Side-chain changes in an antibody Fv against the SEA domain of human transmembrane protease serine 11F

An aspartate on one strand of the target, the SEA domain of human transmembrane protease serine 11F, paired with two basic side chains of the starting Fv. All structures and binding effects described here were computed, not measured.

Target sequence: KSFYYLASFKVTNIKYKENYGIRSSREFIERSHQIERMMSRIFRHSSVGGRFIKSHVIKLSPDEQGVDILIVLIFRYPSTDSAEQIKKKIEKALYQSLKTKQLSLTINKPSFRLTPIDS

Starting design: VH: EVQLVESGGGLVQPGGSLRLSCAASGFTFGPKRDNWVRQAPGKGLEWVSWITSSGDFTYYADSVKGRFTISRDNAKNSLSLQMNSLRDEDTAVYYCAREYRSPDEFYKIVWGQGTTVTVSS VL: DIQMTQSPSSVSASVGDRVTITCRASQGISYLVAWYQQKPGKAPKFLIYAAFLLQSGVPSRFSGSGSGTDFTLTISSLQPEDFATYYCLQLYNYPYTFGGGTKVEIK

Backbone model:
Amino acid sequence: KSFYYLASFKVTNIKYKENYGIRSSREFIERSHQIERMMSRIFRHSSVGGRFIKSHVIKLSPDEQGVDILIVLIFRYPSTDSAEQIKKKIEKALYQSLKTKQLSLTINKPSFRLTPIDS
Amino acid sequence: EVQLVESGGGLVQPGGSLRLSCAASGFTFGPKRDNWVRQAPGKGLEWVSWITSSGDFTYYADSVKGRFTISRDNAKNSLSLQMNSLRDEDTAVYYCAREYRSPDEFYKIVWGQGTTVTVSS
Amino acid sequence: DIQMTQSPSSVSASVGDRVTITCRASQGISYLVAWYQQKPGKAPKFLIYAAFLLQSGVPSRFSGSGSGTDFTLTISSLQPEDFATYYCLQLYNYPYTFGGGTKVEIK
Repeated sequence: KSFYYLASFKVTNIKYKENYGIRSSREFIERSHQIERMMSRIFRHSSVGGRFIKSHVIKLSPDEQGVDILIVLIFRYPSTDSAEQIKKKIEKALYQSLKTKQLSLTINKPSFRLTPIDS
Repeated sequence: EVQLVESGGGLVQPGGSLRLSCAASGFTFGPKRDNWVRQAPGKGLEWVSWITSSGDFTYYADSVKGRFTISRDNAKNSLSLQMNSLRDEDTAVYYCAREYRSPDEFYKIVWGQGTTVTVSS
Repeated sequence: DIQMTQSPSSVSASVGDRVTITCRASQGISYLVAWYQQKPGKAPKFLIYAAFLLQSGVPSRFSGSGSGTDFTLTISSLQPEDFATYYCLQLYNYPYTFGGGTKVEIK
């Protein structure tokens, strides 16, 4: 079963650009793909790596020190598993990856939020 | 909790000018941008202008471009809207609104109580 | 610009009724709908972000659903304080745009 999560976090080493509010813009598309690749690097070689399907950036918003990211994360787990238990596994995998992996974008860890949603 | 108070509304003739102010009080966790939104009598809401908390970017609706200027004063925690070349269709209640990220939520917006601008000949 | 079409424009209801308000976007906007409540002479009050996420302090009788183009706000059991006008707002692309509103009146 596919479990969908809405997540948000701040990236502090990039600046907001006006065209991030225009989904067809080159700036939005390129930044979104970069972030989606980062999510793959975070999750595919982690404790949830066999469970991660993909991510999809929904929105890039201004923030006082960078860019606020809204993103959908999709994981595969047995239908009998709890979305809340899976959420805890995702959070643990994220925090471990942030300690151990070199990423070109700097995620502000305290800003990370995750909630299950309907597909 | 963030509280916003607008002031500066009033009666003005077409072609005139007004400056609206919005004073913010209370702690804002994770500020994103400040906004002016208006509501004409008997009509819906319209997003007029916004400015990022950094001040680096602004937006104006086409109906007000070139006539209205949004600005922030970070030292006073205040937002302003300079309105020039006013027209009858600018008559509305003007709300300031603050978008921010609260500690427990993805997104929050707080509105002021509004200030009325009436443009009439 | 993305147009948001709300229906119905008004509804007369009694305390305890289930009220459903819909909003349709002129293009796909993913989950990026917010819902606001506004009472006469008062500022709008934020209820729901991202179609589903109930804001803190908002009673659980309010719920939202939808994605893509069609979105719904539901009040499961209408209370006296819920008589107000409700608006949807798309947060997908600039300029952000509101629906025309739905007035909920006591019968």

Numbering is sequential along each chain. Binder residues carry VH or VL, and unprefixed residues belong to the target. Each variant was built on and compared with the working design, the best so far.

VH R101Y + VL Y92W replaced an arginine that paired with D68 and hydrogen-bonded to S8 and the S111 backbone, and a tyrosine against R23. Much weaker binding was predicted. VL W92 still held R23, but VH Y101 made only a hydrogen bond to D68, suggesting that the arginine's network mattered.

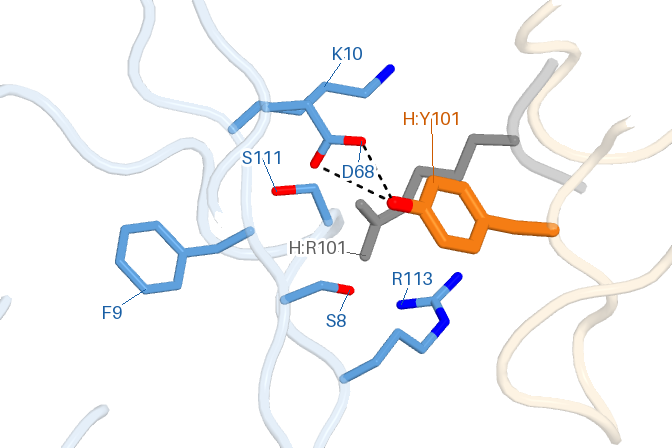
VH R101Y near S8, D68, S111 and R113, with the old side chain gray, the new one orange and target residues blue. The close-ups each come from a single predicted structure, whose polar contacts are dashed; some don't hold up in repeat predictions, and the text doesn't count them.

VH T52F + VL L91D changed a threonine against P62 and a leucine whose backbone bonded to K59. The variant was modelled to bind about as well and was not kept. VH F52 spread across P62, D63 and E64, and VL D91 formed a salt bridge with K59. VH R101 lost its bridge to D68, perhaps cancelling these gains.

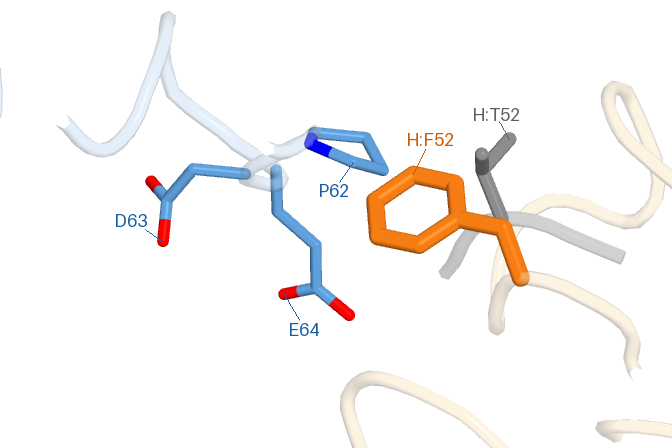
VH T52F beside P62, D63 and E64.

VH D104Y + VH F106Y + VL S30E altered an aspartate grazing R113, a phenylalanine lying across strand residues L6 to S8, L70 and R113 to T115, and a serine grazing I58. Predicted binding improved, and this became the working design. VH Y106 kept most of the ring's packing and added hydrogen bonds to T115 and the backbones of L6, L114 and T115. VL E30 paired with R23 and bonded to H56, while VH Y104 made no lasting contact. The new hydroxyl and carboxylate may both have helped.

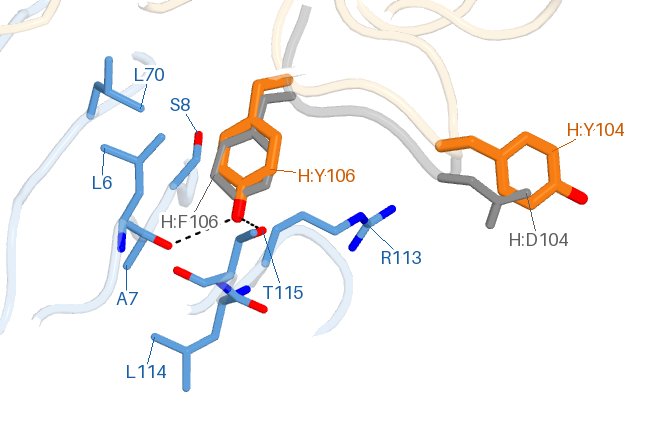
VH F106Y + VH D104Y with L6 to S8, L70 and R113 to T115.

VH S53N + VH R101M + VL Y31I + VL L32W replaced a serine near D63 and E64, the arginine at D68, a tyrosine against I58, V72 and I117, and a leucine against I58 and K59. The variant was expected to bind far more weakly. The Fv docked differently, with VH M101 on S8 and L70, VL I31 on H56, and VL W32 on R23, F28 and I58. Lost charge and reshaped hydrophobic contacts could each have been responsible.

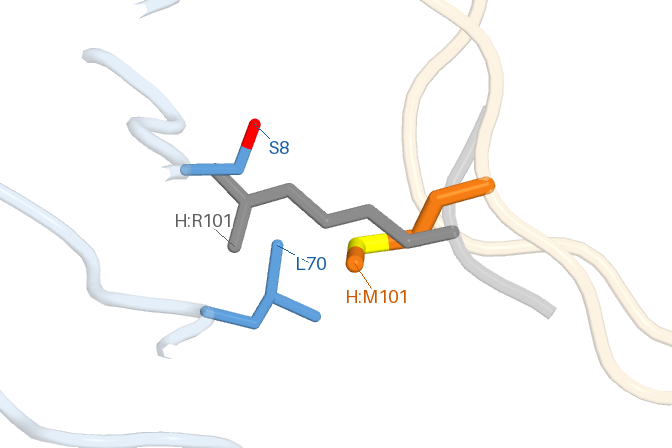
VH R101M near S8 and L70, with the old binder laid onto the new pose.

VH P31I + VL Y94D changed a proline against E64 and a tyrosine bonded to Y16 and G21. The variant was predicted to bind slightly better and was carried forward. VH I31 gained a backbone hydrogen bond with E64, plausibly because isoleucine has the amide hydrogen that proline lacks. VL D94 kept only the backbone bond to G21.

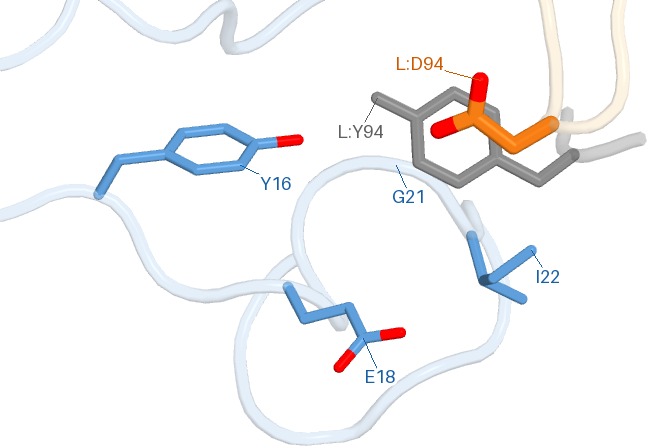
VL Y94D beside Y16, E18, G21 and I22.

VH K32Y + VH Y106I + VL Y92W + VL D94H replaced a lysine paired with D68, the tyrosine spanning the strands, and the residues contacting R23 and G21. Computed binding was reduced, and the pose shifted. VH Y32 offered D68 a hydrogen bond but no charge, VH I106 lost the tyrosine's hydrogen bonds, and VL H94 let go of G21. Any of these losses could have contributed.

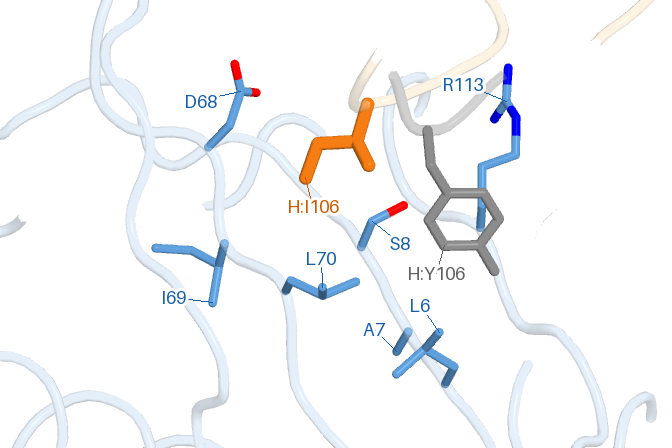
VH Y106I among L6 to S8, D68 to L70 and R113.

VH R101H + VH P103W + VL Y92W changed the arginine at D68, a proline whose backbone bonded to R113, and the tyrosine on R23. Weaker binding was expected. VH W103 reached P110 and VL W92 stayed on R23, but VH H101 only hydrogen-bonded to D68. Histidine was probably too short and too weakly charged to substitute.

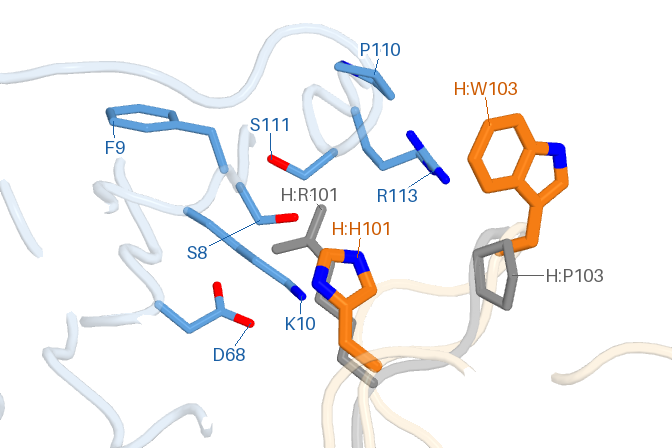
VH R101H + VH P103W near S8, D68, P110, S111 and R113.

VH K32W + VH T58K + VH Y104E replaced the lysine contacting S61, P62 and D68, and residues brushing E18 and R113. The variant was modelled to bind about equally well and was set aside. VH W32 lay against S61 to D63 and D68 and bonded to D63, which may have offset the lost salt bridge.

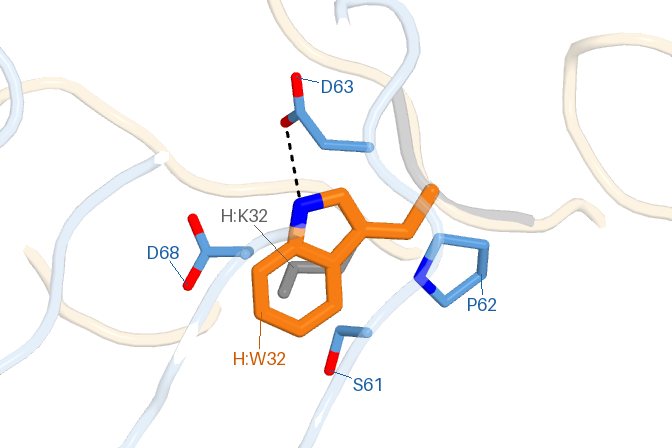
VH K32W beside S61, P62, D63 and D68.

VH I31Y + VH T52L altered the residues on E64 and P62. Predicted binding was essentially unchanged, so the working design stood. VH Y31 retained the backbone bond to E64, and VH L52 touched both P62 and Y16, while VH F57 lost Y16. The exchange appeared roughly even.

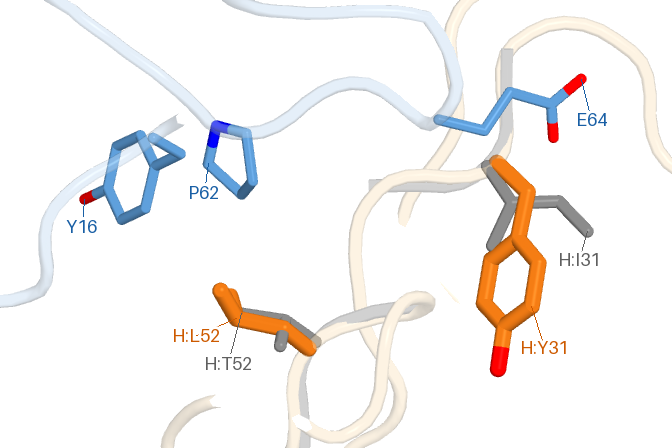
VH I31Y + VH T52L with Y16, P62 and E64.

VH Y106D + VL E30Q + VL F52Y changed the strand-spanning tyrosine, a glutamate contacting H56 and I58, and a phenylalanine against L6 and I117. The variant was expected to bind more weakly. VL Q30 kept the glutamate's contacts, VL Y52 exchanged L6 for D118, and VH D106 merely grazed R113. Loss of the tyrosine's packing and bonds was the likeliest cause.

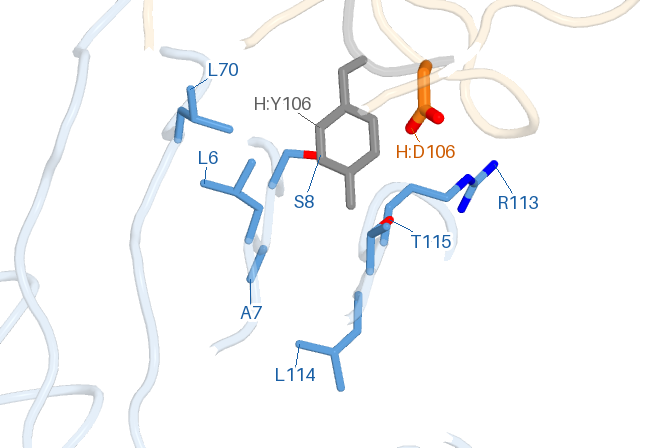
VH Y106D with L6 to S8, L70 and R113 to T115.

VH I31H + VL F52Y + VL L53Y + VL N93H replaced the isoleucine at E64, the phenylalanine on L6 and I117, a leucine on L6 and T115, and an asparagine bonded to the R23 backbone. The variant was computed to bind worse. Neither new tyrosine rested on L6, and the histidines lost the bonds to E64 and R23, so several small losses may have added up.

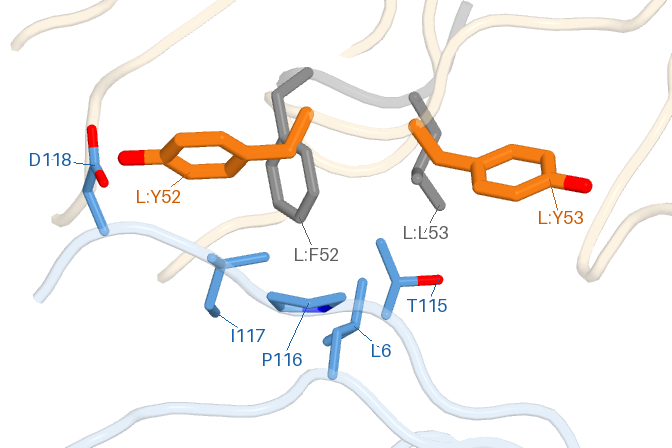
VL F52Y + VL L53Y near L6 and T115 to D118.

VH R101Y + VL L32Q + VL F52W changed the arginine at D68, the leucine on I58 and K59, and the phenylalanine on L6 and I117. Predicted binding fell sharply. VL Q32 added a bond to the I58 backbone, but VH Y101 bonded only to R113, and both VL W52 and VH Y106 lay off L6. The missing arginine network was again a probable cause.

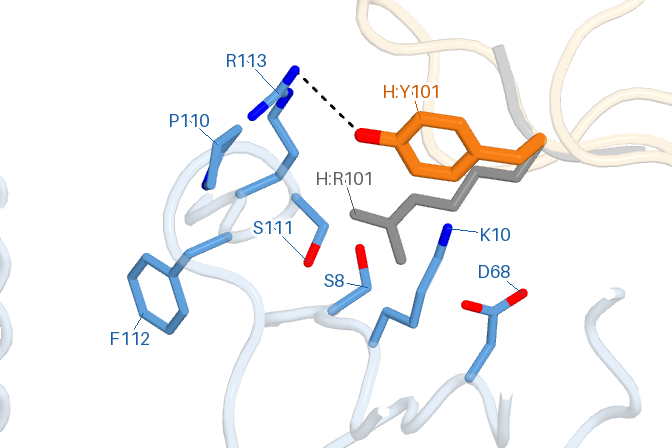
VH R101Y among S8, K10, D68 and P110 to R113.

VH F57K + VH P103F + VH Y106E + VL N93Y replaced a phenylalanine against Y16 to E18, the proline at R113, the strand-spanning tyrosine and the asparagine at R23. Far weaker binding was expected. The pose shifted, VH K57 retained only E18, and the other new residues found no stable partner. Placing charges where aromatic rings had packed probably explained much of the drop.

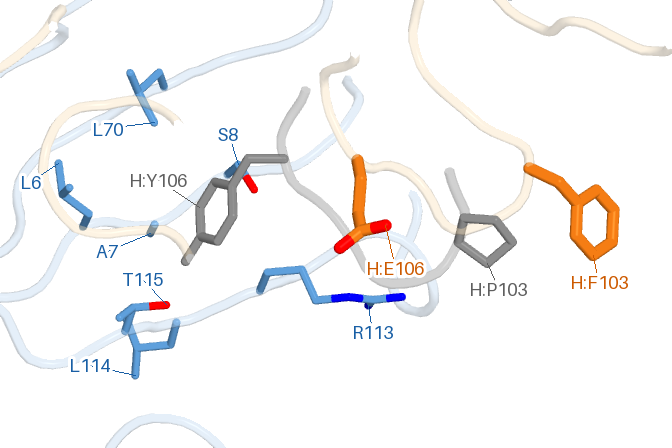
VH Y106E + VH P103F with L6 to S8, L70 and R113 to T115.

VH F29Y + VH R33K + VH S102P + VL L91D changed a phenylalanine grazing E64, an arginine on P62, a serine without a regular contact and the leucine at K59. The variant was predicted to bind better and became the working design. VH K33 stayed on P62, VH Y29 and VH P102 made no lasting contact, and VL D91 added a salt bridge to K59. That bridge had earlier accompanied a tie, but here VH R101 kept its own bridge to D68, which may explain the difference. The proline could also have stiffened CDR-H3.

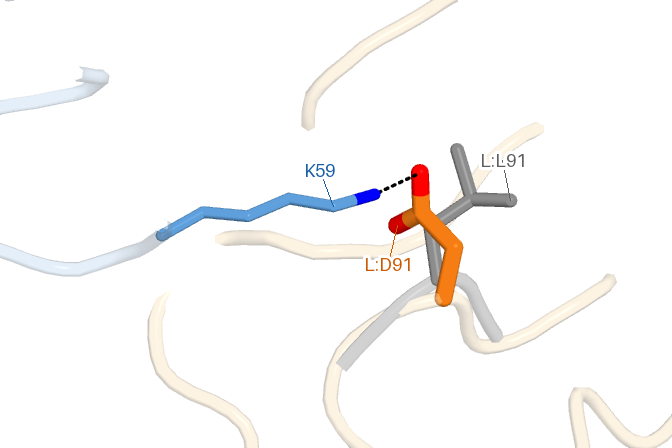
VL L91D beside K59.

This was the best design overall, with a confidently modelled interface and far better predicted binding than the start. It carried VH F29Y + P31I + R33K + S102P + D104Y + F106Y and VL S30E + L91D + Y94D.

Final design: VH: EVQLVESGGGLVQPGGSLRLSCAASGFTYGIKKDNWVRQAPGKGLEWVSWITSSGDFTYYADSVKGRFTISRDNAKNSLSLQMNSLRDEDTAVYYCAREYRPPYEYYKIVWGQGTTVTVSS VL: DIQMTQSPSSVSASVGDRVTITCRASQGIEYLVAWYQQKPGKAPKFLIYAAFLLQSGVPSRFSGSGSGTDFTLTISSLQPEDFATYYCLQDYNDPYTFGGGTKVEIK

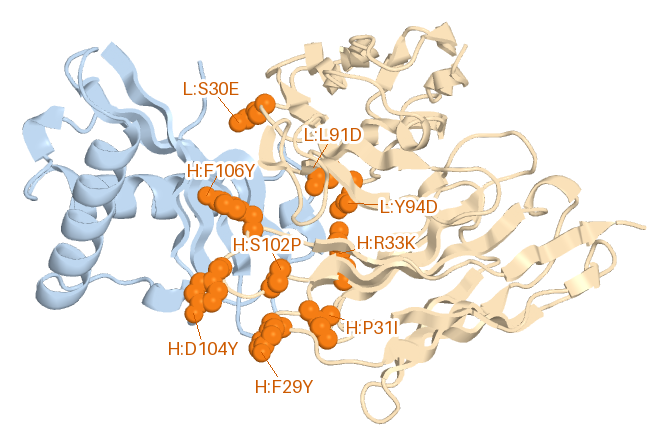
The final complex, with the target pale blue, the binder pale orange and side chains that differ from the start as orange spheres.

The predictions favored an interface centred on CDR-H3, although no change was tested alone. VH 101 appeared to need arginine, long and charged enough to link D68, S8 and S111. VH 106 appeared to need an aromatic ring, preferably tyrosine, to cover the strands and bond to their backbone. Around these, the favored design placed aspartate at VL 91 opposite K59, lysine at VH 32 opposite D68, hydrogen-bonding side chains at VL 30 and VL 93, and hydrophobic ones at VH 57 and VL 31, 32, 52 and 53. VH 31, 32 and 52 tolerated some larger residues without predicted gain. The predictions argued most against replacing VH R101 or putting aliphatic or acidic residues at VH 106, and less firmly against larger rings at VL 52 and VL 53 that gave up L6.